Q: The target is a phage head-tail adaptor from Sphingomonas: MSRPGELSGRLRERIAILRRDEARDALGGADGGWHPMGDAWAAIEPAGTGAPVAGEAIRARPRWRMTVRAGAGLMPGDRIRWRGAVLRVRQATADPRLPDRILAEAEEEP

The starting binder is an antibody Fv: VH: EVKLQESGGGLVQPGGSLKLSCATSGFTFSKYEMYWVRQTPEKRLEWVAYINPSGTLTYYPDTVKGRFTISRDNAKNTLYLQMSRLKSEDTAMYYCARFVIRMLALYWGQGTTVTVSS VL: DIVLTQSPSSLSASLGDTITITCHASQNSSYRYSWYQQKPGNIPKLLIYKTSNLHTGVPSRFSGSGSGTGFTLTISSLQPEDIATYYCQQYNNSRLTFGGGTKLEIK

A model of the two together, with the target as the first chain:
């Protein structure tokens, strides 16, 4: 486990962060309403495929645990492009003991 | 129709505290990322706080980190800035600002003046 | 942090002139830029977003452009109401950086 001061050495993956524009549906484009918020370096680890929750289909999608610097501003609902995959951020939290980073979980989009 | 109205500014001594409010109307407040941005007497602009729509993620520049706290009450459509351990360098006009994703830009409030002097 | 260097810091021009204000990013200039106008005694108002898009209601004599590390605001056919301070802004992942401002005066 890396120490708090070792975050820089773990941020080796490049991601693009996209966020939905509120006016997107009024203009009719499926992916035209996603706006690039910026690129960031991330630490990315497998988080398994997740067990289905009650009411979900039995399709497991790859899940990923991500760490970015706090200034990346990653939020739930964001889309991530990474190595040709598109992920959706399901959770993003700030650990008060490690305020320099955001911890996120993301799931591959269908 | 979009309104952002700040209040709570005033004169305060160094080391003091002050809480700013921003009443909003004309848009669905709970859907928007919000900022506080200040304008110094030298007319320079700098952001001082960020908050996401749900209020669960906040972010500050190093100049105010640990001293300023942004918060929001989505039921009251109100944004707040709690300022503590104020310094003379914090003297500025403070703006509440709505971030607009499709523009990557701000809509500005009316501003409230904070003066920190002995 | 990215530093935005805005020039000139002040400018005096005649009615009808065309002027250019520049904003230079210190590094990583791939991010989106905006321009704001602040008339004396007023709040900042958006002019240009995403480098070159004219905001609704802004006269067409205003335009924005840029590539690489350099971004410009051009005002043609200067009018008396253009007396203001102009600011560029860069957005990057929740971080906002502002230029130092350009005070425009008209002779």
């Amino acid at each position: 486990m890396s120490r708090p001061g070792e975050l820089s050495g773990r941020l080796r993956e490049r991601i693009a962060i996209l966020r939905r524009d509120e006016a997107r549906d009024a203009l009719g484009g499926a992916d035209g309403g996603w706006h690039p918020m910026g690129d960031a370096w991330a630490a990315i680890e497998p988080a398994g495929t997740g067990a289905p929750v009650a009411g979900e289909a039995i399709r497991a999608r790859p899940r990923w645990r991500m760490t970015v610097r706090a200034g990346a501003g990653l939020m739930p609902g964001d889309r991530i492009r990474w190595r040709g995959a598109v992920l959706r951020v399901r959770q993003a939290t700030a650990d008060p003991r490690l305020p320099d980073r955001i911890l996120a979980e993301a799931e591959e989009e269908p | 129709e979009v309104k952002l109205q700040e209040s709570g500014g005033g004169l305060v001594q160094p080391g003091g505290s002050l809480k700013l409010s921003c009443a909003t109307s004309g848009f669905t407040f709970s859907k928007y990322e919000m900022y506080w941005v200040r304008q110094t007497p030298e007319k320079r602009l700098e952001w001082v706080a960020y908050i996401n729509p749900s209020g669960t993620l906040t972010y500050y520049p190093d100049t105010v980190k640990g001293r300023f706290t942004i918060s929001r009450d989505n039921a009251k459509n109100t944004l707040y800035l709690q300022m503590s351990r104020l310094k003379s360098e914090d003297t500025a006009m403070y703006y509440c600002a709505r971030f607009v994703i499709r523009m990557l830009a701000l809509y500005w409030g009316q501003g409230t003046t904070v003066t920190v002097s002995s | 942090d990215i530093v935005l260097t805005q020039s000139p810091s002040s400018l005096s021009a005649s009615l009808g002139d065309t002027i250019t204000i520049t904003c230079h990013a210190s590094q990583n200039s791939s991010y989106r830029y905006s321009w704001y106008q602040q008339k004396p005694g007023n709040i900042p108002k958006l002019l240009i977003y995403k480098t070159s898009n004219l905001h609704t209601g802004v006269p067409s004599r205003f335009s924005g452009s840029g590539s690489g590390t350099g971004f410009t605001l051009t005002i043609s056919s200067l009018q008396p109401e253009d007396i203001a301070t102009y600011y560029c802004q860069q957005y990057n992942n929740s971080r906002l950086t502002f230029g130092g401002g350009t005070k425009l005066e008209i002779k």

Where do they meet?

A: Structures and binding effects here are all computed, so treat them as plausible guesses rather than measurements. HC and LC mark the binder's heavy and light chains, each numbered sequentially; unlabelled residues are the target's. HC Phe99, HC Leu104 and LC Tyr91 gather around Met37, on a target strand running from His35 to Ala40. The heavy chain also reaches Arg19, Asp21, Ala70, Gly71 and Met75.

Q: HC Tyr32 only grazes Glu22. Could you tell me if HC Tyr32Arg makes for a weaker predicted binder?

A: Not weaker; it is predicted to be stronger, in fact, and becomes the reference, the design that later mutants build on and are compared with. The arginine forms salt bridges with Asp21 and Asp25, rests against Ala23 and hydrogen-bonds to its backbone. Closer engagement of this acidic loop probably helps in this setting.

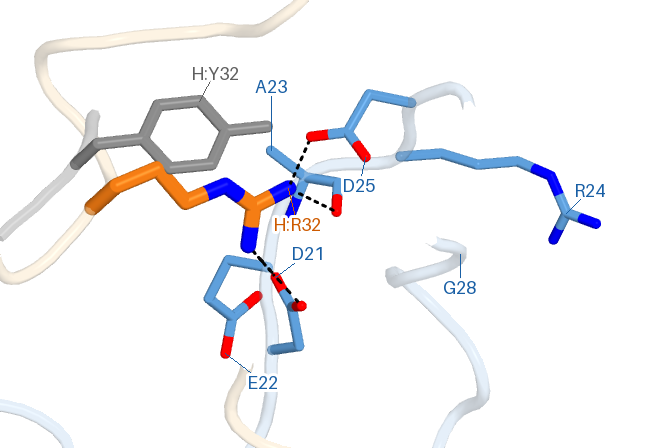
HC Tyr32Arg near Asp21, Ala23 and Asp25, with the old side chain gray, the new one orange and target residues blue. The close-ups each come from a single predicted structure, whose polar contacts are dashed; the text counts only contacts that most of the models share.

Q: LC Arg32 touches Met37 and hydrogen-bonds to the Pro36 backbone, while LC Lys50 bonds to His35. Would ordering LC Arg32Trp + LC Lys50Ser give me a better binder?

A: No, a worse one, by prediction. The tryptophan lies against Pro36 and Gly38, but the serine finds no lasting partner. Losing the hydrogen bonds to the strand may be the cost, though neither mutation can be blamed alone.

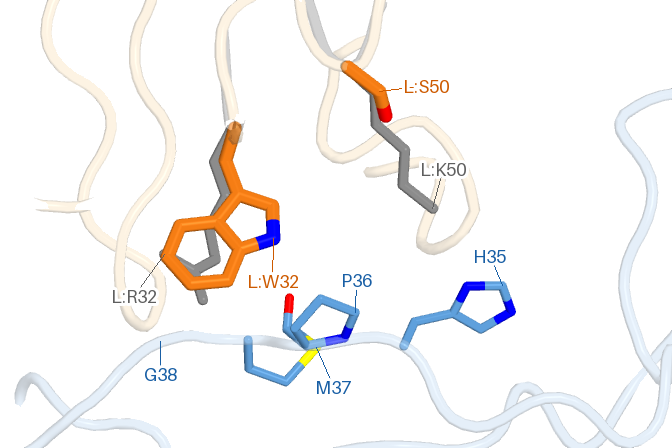
LC Arg32Trp + LC Lys50Ser beside target His35 through Gly38.

Q: HC Val100 meets Leu27, and HC Ile101 sits against Arg19, Asp21 and His35. What would you expect from HC Val100Met + HC Ile101Trp?

A: Expect much weaker binding, likely. The mutant has no reliable modelled placement, so its contacts are unknown. Perhaps the larger side chains overfill a space suited to compact, branched ones.

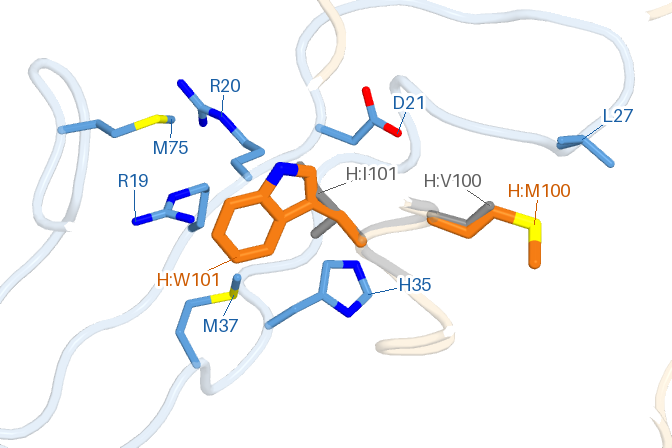
HC Val100Met + HC Ile101Trp overlaid on the reference pose, near Arg19, Asp21, Leu27 and His35.

Q: LC Asn93 pairs backbone to backbone with Met37, hydrogen-bonds to the Gly38 and Asp39 backbones, and touches Gly38 and Ala72. Does LC Asn93Ala undermine what the reference does well?

A: No, it keeps pace in the predictions, and the reference stands. Alanine retains the Met37 bond and the Ala72 contact, while LC Asn92 picks up the Asp39 backbone. That compensation may make the side chain dispensable.

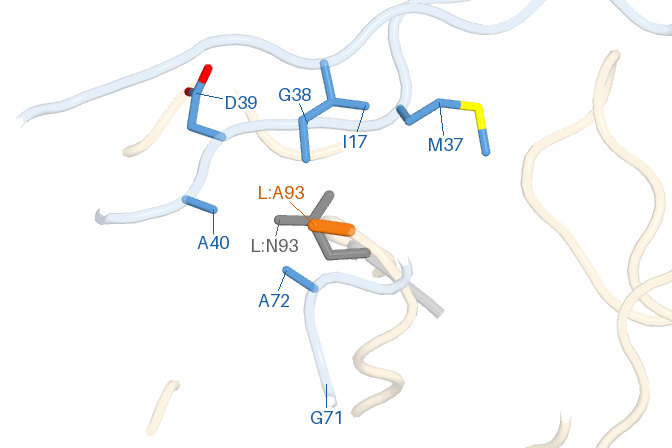
LC Asn93Ala with Met37, Gly38, Asp39 and Ala72.

Q: HC Arg32 holds Asp21, Ala23 and Asp25, and LC Arg32 meets Pro36 and Met37. If the binder carried HC Arg32Tyr + LC Arg32Pro, would binding get stronger?

A: No, predicted binding stays about the same. The tyrosine keeps Ala23 without the salt bridges, and the proline makes no consistent contact. HC Arg102 now engages Asp21, which may offset the losses.

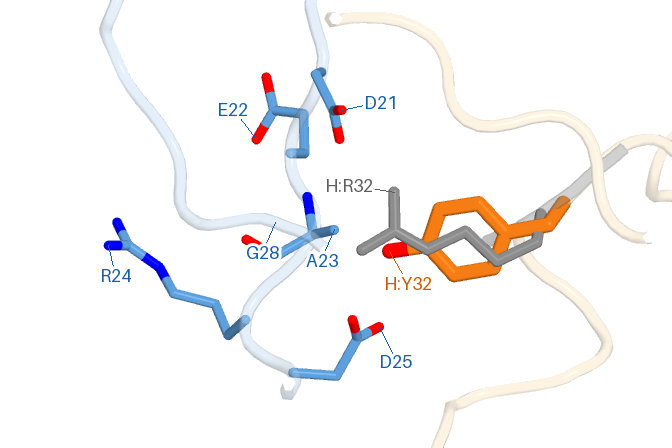
HC Arg32Tyr beside Asp21, Ala23 and Asp25.

Q: HC Met103 just brushes Leu27. I wonder whether HC Met103Ile makes this a weaker binder.

A: Yes, a weaker one, as modelled. The isoleucine has no stable contact with the target. So small a loss hardly explains the result; branching near the backbone might alter the shape of this binder loop.

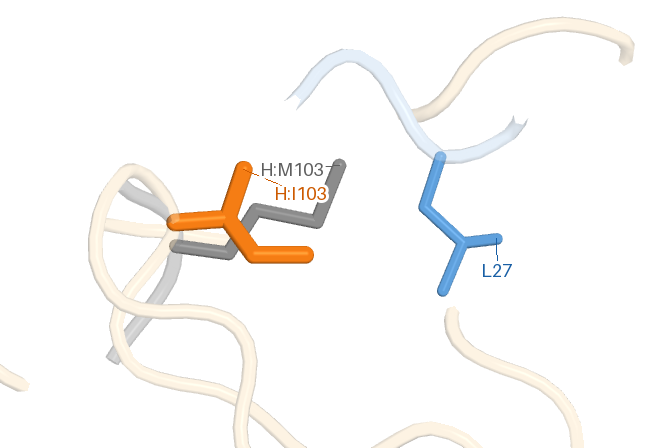
HC Met103Ile and target Leu27.

Q: HC Arg98 forms a salt bridge with Asp25 and touches Leu27, while HC Phe99 rests on Met37. Would ordering HC Arg98Trp + HC Phe99Trp improve on what I have?

A: No, it gives a far worse predicted binder. HC Trp98 touches Asp25 and Leu27 but cannot pair charges, and HC Trp99 scarcely reaches Met37. HC Leu104 and LC Arg32 lose Met37 too. The added bulk probably disrupts this cluster, and new salt bridges from HC Arg102 to Asp21 and Asp25 do not make up for it.

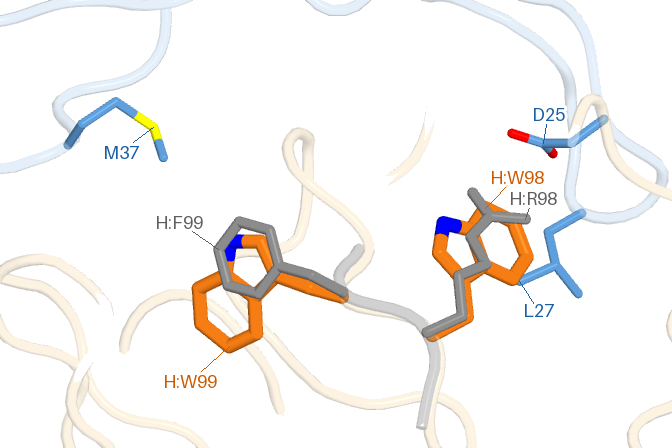
HC Arg98Trp + HC Phe99Trp with Asp25, Leu27 and Met37.

Q: HC Glu33 has a salt bridge to Arg19 and touches Met75, and HC Leu104 leans on Met37. What should I expect of HC Glu33Gln + HC Leu104Val?

A: Expect stronger binding, probably; this mutant becomes the reference. The glutamine hydrogen-bonds to Arg19, and the valine only skims His35, Pro36 and Met37. Elsewhere, LC Arg32 settles against Pro36 and LC Ser94 gains hydrogen bonds to the Gly71 backbone. The benefit may come from the light chain seating better, but the mutations' contributions cannot be separated.

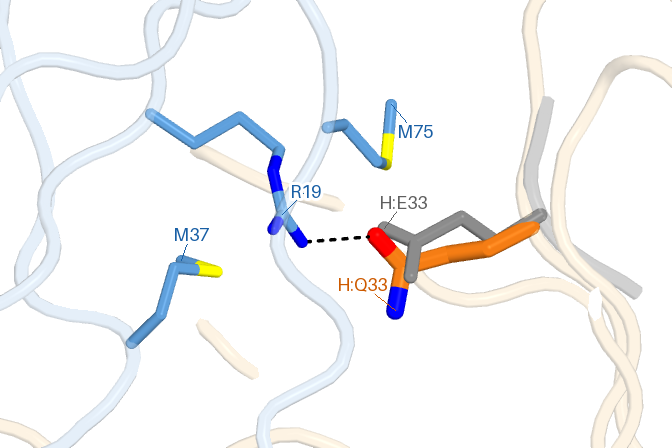
HC Glu33Gln among Arg19, Met37 and Met75.

Q: HC Thr28 lightly touches Ala23 and Arg24. Does HC Thr28Glu undermine the new reference?

A: No, it is predicted to hold level. The glutamate is just as marginal and forms no salt bridge with Arg24. A nearby opposite charge apparently offers little at the rim of the site.

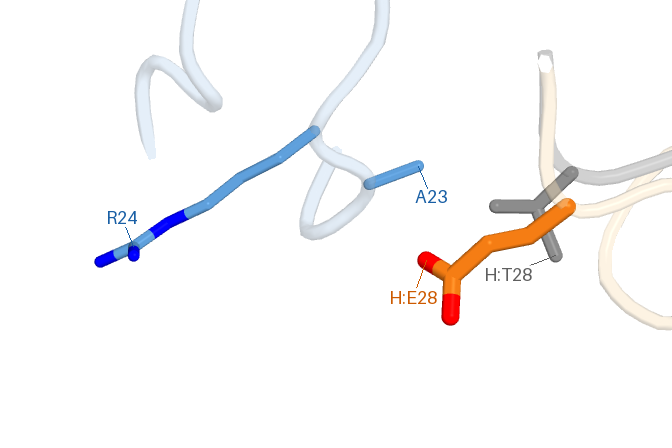
HC Thr28Glu next to Ala23 and Arg24.

Q: HC Tyr59 lies over Ala70 and Gly71. With HC Tyr59Asp, would binding get stronger?

A: No, it is expected to weaken instead. Aspartate hardly reaches Gly71, although HC Leu57 gains contact with Ala94. A broad ring probably covers these small residues better than a short, charged group that prefers water.

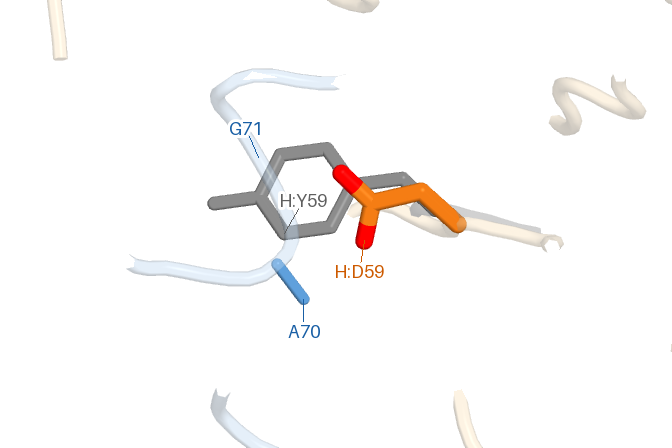
HC Tyr59Asp beside Ala70 and Gly71.

Q: HC Arg32 engages Asp21, Asp25 and the Ala23 backbone, and HC Leu57 touches target Ile102. Might HC Arg32Asn + HC Leu57Ile make a weaker binder?

A: Not weaker, just equivalent in the predictions. The isoleucine keeps target Ile102, while the asparagine merely grazes Ala23. A new backbone bond between HC Gly26 and Ala26 may help balance the missing salt bridges.

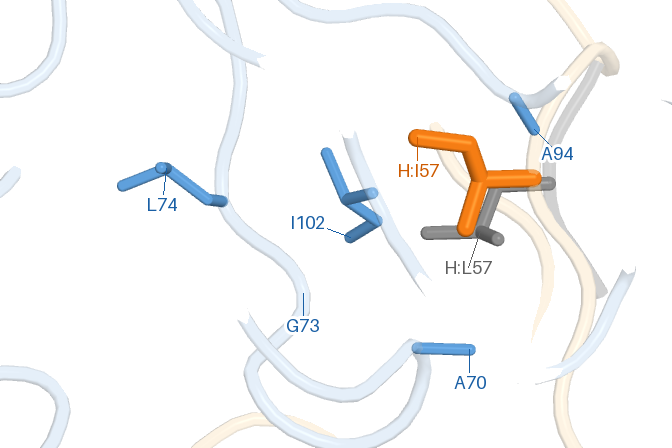
HC Leu57Ile with target Ala70, Ala94 and Ile102.

Q: LC Arg32 now lies along Pro36, Met37 and Gly38. Would ordering LC Arg32Asp get me a better binder?

A: No, an equivalent one, as computed. Aspartate keeps only a faint touch on Pro36. Since reversing the charge changes little, the positive charge here seems unimportant.

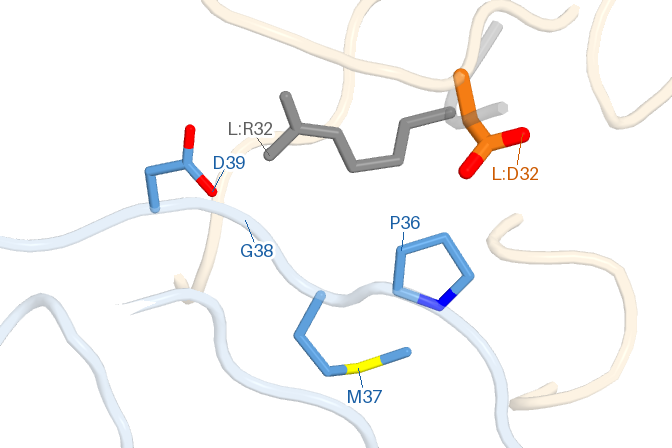
LC Arg32Asp alongside target Pro36 through Asp39.

Q: HC Arg32 still holds Asp21, Ala23 and Asp25, and LC Ser94 hydrogen-bonds to the Gly71 backbone. What would you expect with HC Arg32Tyr + LC Ser94Glu?

A: Expect far weaker binding, most likely. The tyrosine hydrogen-bonds to Asp25, the glutamate trades the Gly71 bonds for contact with Gly73, and HC Arg102 loses its bond to the Leu27 backbone. Because HC Arg32Tyr is tolerated in an earlier pairing, suspicion falls on a long, charged side chain close to the target backbone, though that remains an inference.

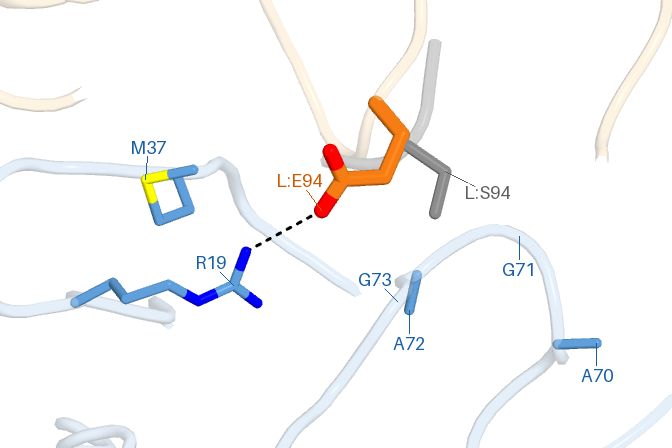
LC Ser94Glu near Gly71, Ala72 and Gly73.

Q: LC Arg32 covers Pro36 through Gly38, and LC Ser94 bonds to Gly71. If the binder carried LC Arg32Asn + LC Ser94Val, would binding strengthen?

A: Yes, it is predicted to strengthen, making this the reference. The asparagine hydrogen-bonds to the Pro36 backbone, the valine nestles against Gly71, and HC Val104 closes onto Met37. A short polar group at the strand and a compact nonpolar one at Gly71 plausibly fit more snugly, but the credit belongs to the pair.

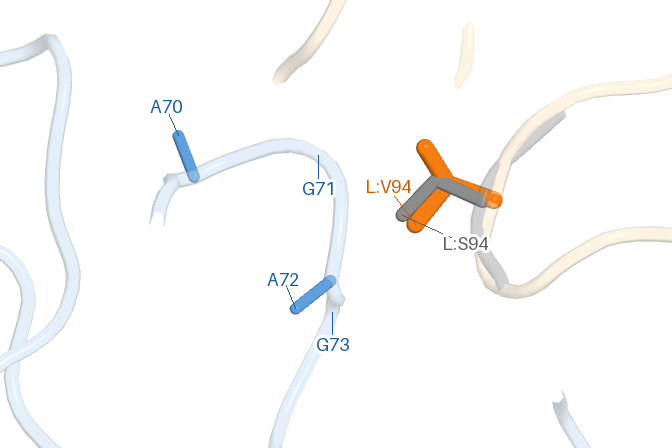
LC Ser94Val beside target Ala70 through Gly73.

Q: HC Arg32 retains its salt bridges to Asp21 and Asp25 and its bond to Ala23. Does HC Arg32Phe undermine this reference?

A: No, its computed binding keeps pace, so the reference is unchanged. Phenylalanine simply rests on Ala23. The salt bridges appear optional in this background, perhaps because pairing exposed charges gains little over leaving them in water.

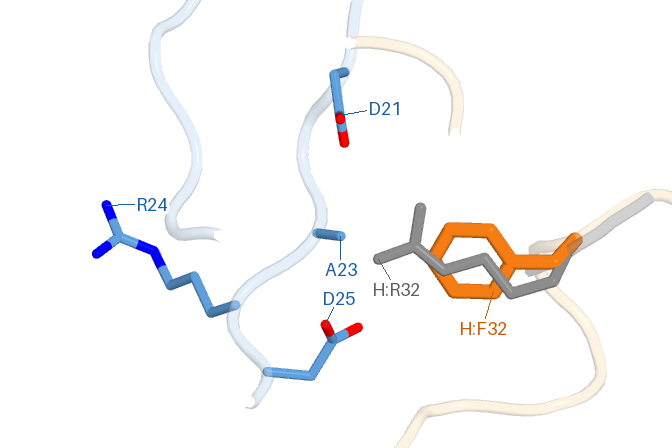
HC Arg32Phe with Asp21, Ala23, Arg24 and Asp25.

Q: Which design comes out best overall?

A: The one carrying HC Tyr32Arg + HC Glu33Gln + HC Leu104Val + LC Arg32Asn + LC Ser94Val. Its interface is confidently modelled, and it is predicted to bind far better than the starting design. Its sequence is: VH: EVKLQESGGGLVQPGGSLKLSCATSGFTFSKRQMYWVRQTPEKRLEWVAYINPSGTLTYYPDTVKGRFTISRDNAKNTLYLQMSRLKSEDTAMYYCARFVIRMVALYWGQGTTVTVSS VL: DIVLTQSPSSLSASLGDTITITCHASQNSSYNYSWYQQKPGNIPKLLIYKTSNLHTGVPSRFSGSGSGTGFTLTISSLQPEDIATYYCQQYNNVRLTFGGGTKLEIK

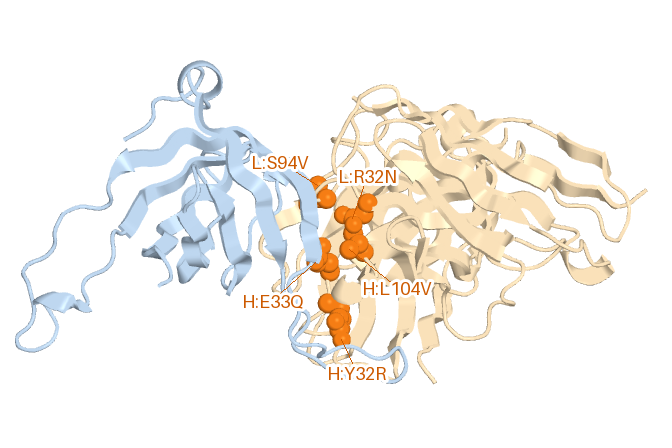
The whole final complex, with the target pale blue, the binder pale orange and side chains that differ from the start as orange spheres.

Q: What does this target want from a binder?

A: The predictions favor a close nonpolar fit around Met37, supplied by HC Phe99, HC Val104 and LC Tyr91, with hydrogen bonds along that strand from LC Asn32, LC Lys50 and the LC Asn93 backbone. They favor an aromatic ring at HC 59 over Ala70 and Gly71, and methionine over isoleucine at HC 103. Compact valine at LC 94 and neutral glutamine at HC 33, facing Arg19, are each supported as part of a pair.

At the acidic loop, they favor keeping HC Arg98 on Asp25 and HC Ile101 by Asp21. Arginine at HC 32 helps early but later proves replaceable, and LC 32 also accepts varied side chains. They argue against adding bulk across HC 98 to 101 or placing aspartate at HC 59 and, less certainly, against glutamate at LC 94 or shortening LC Lys50.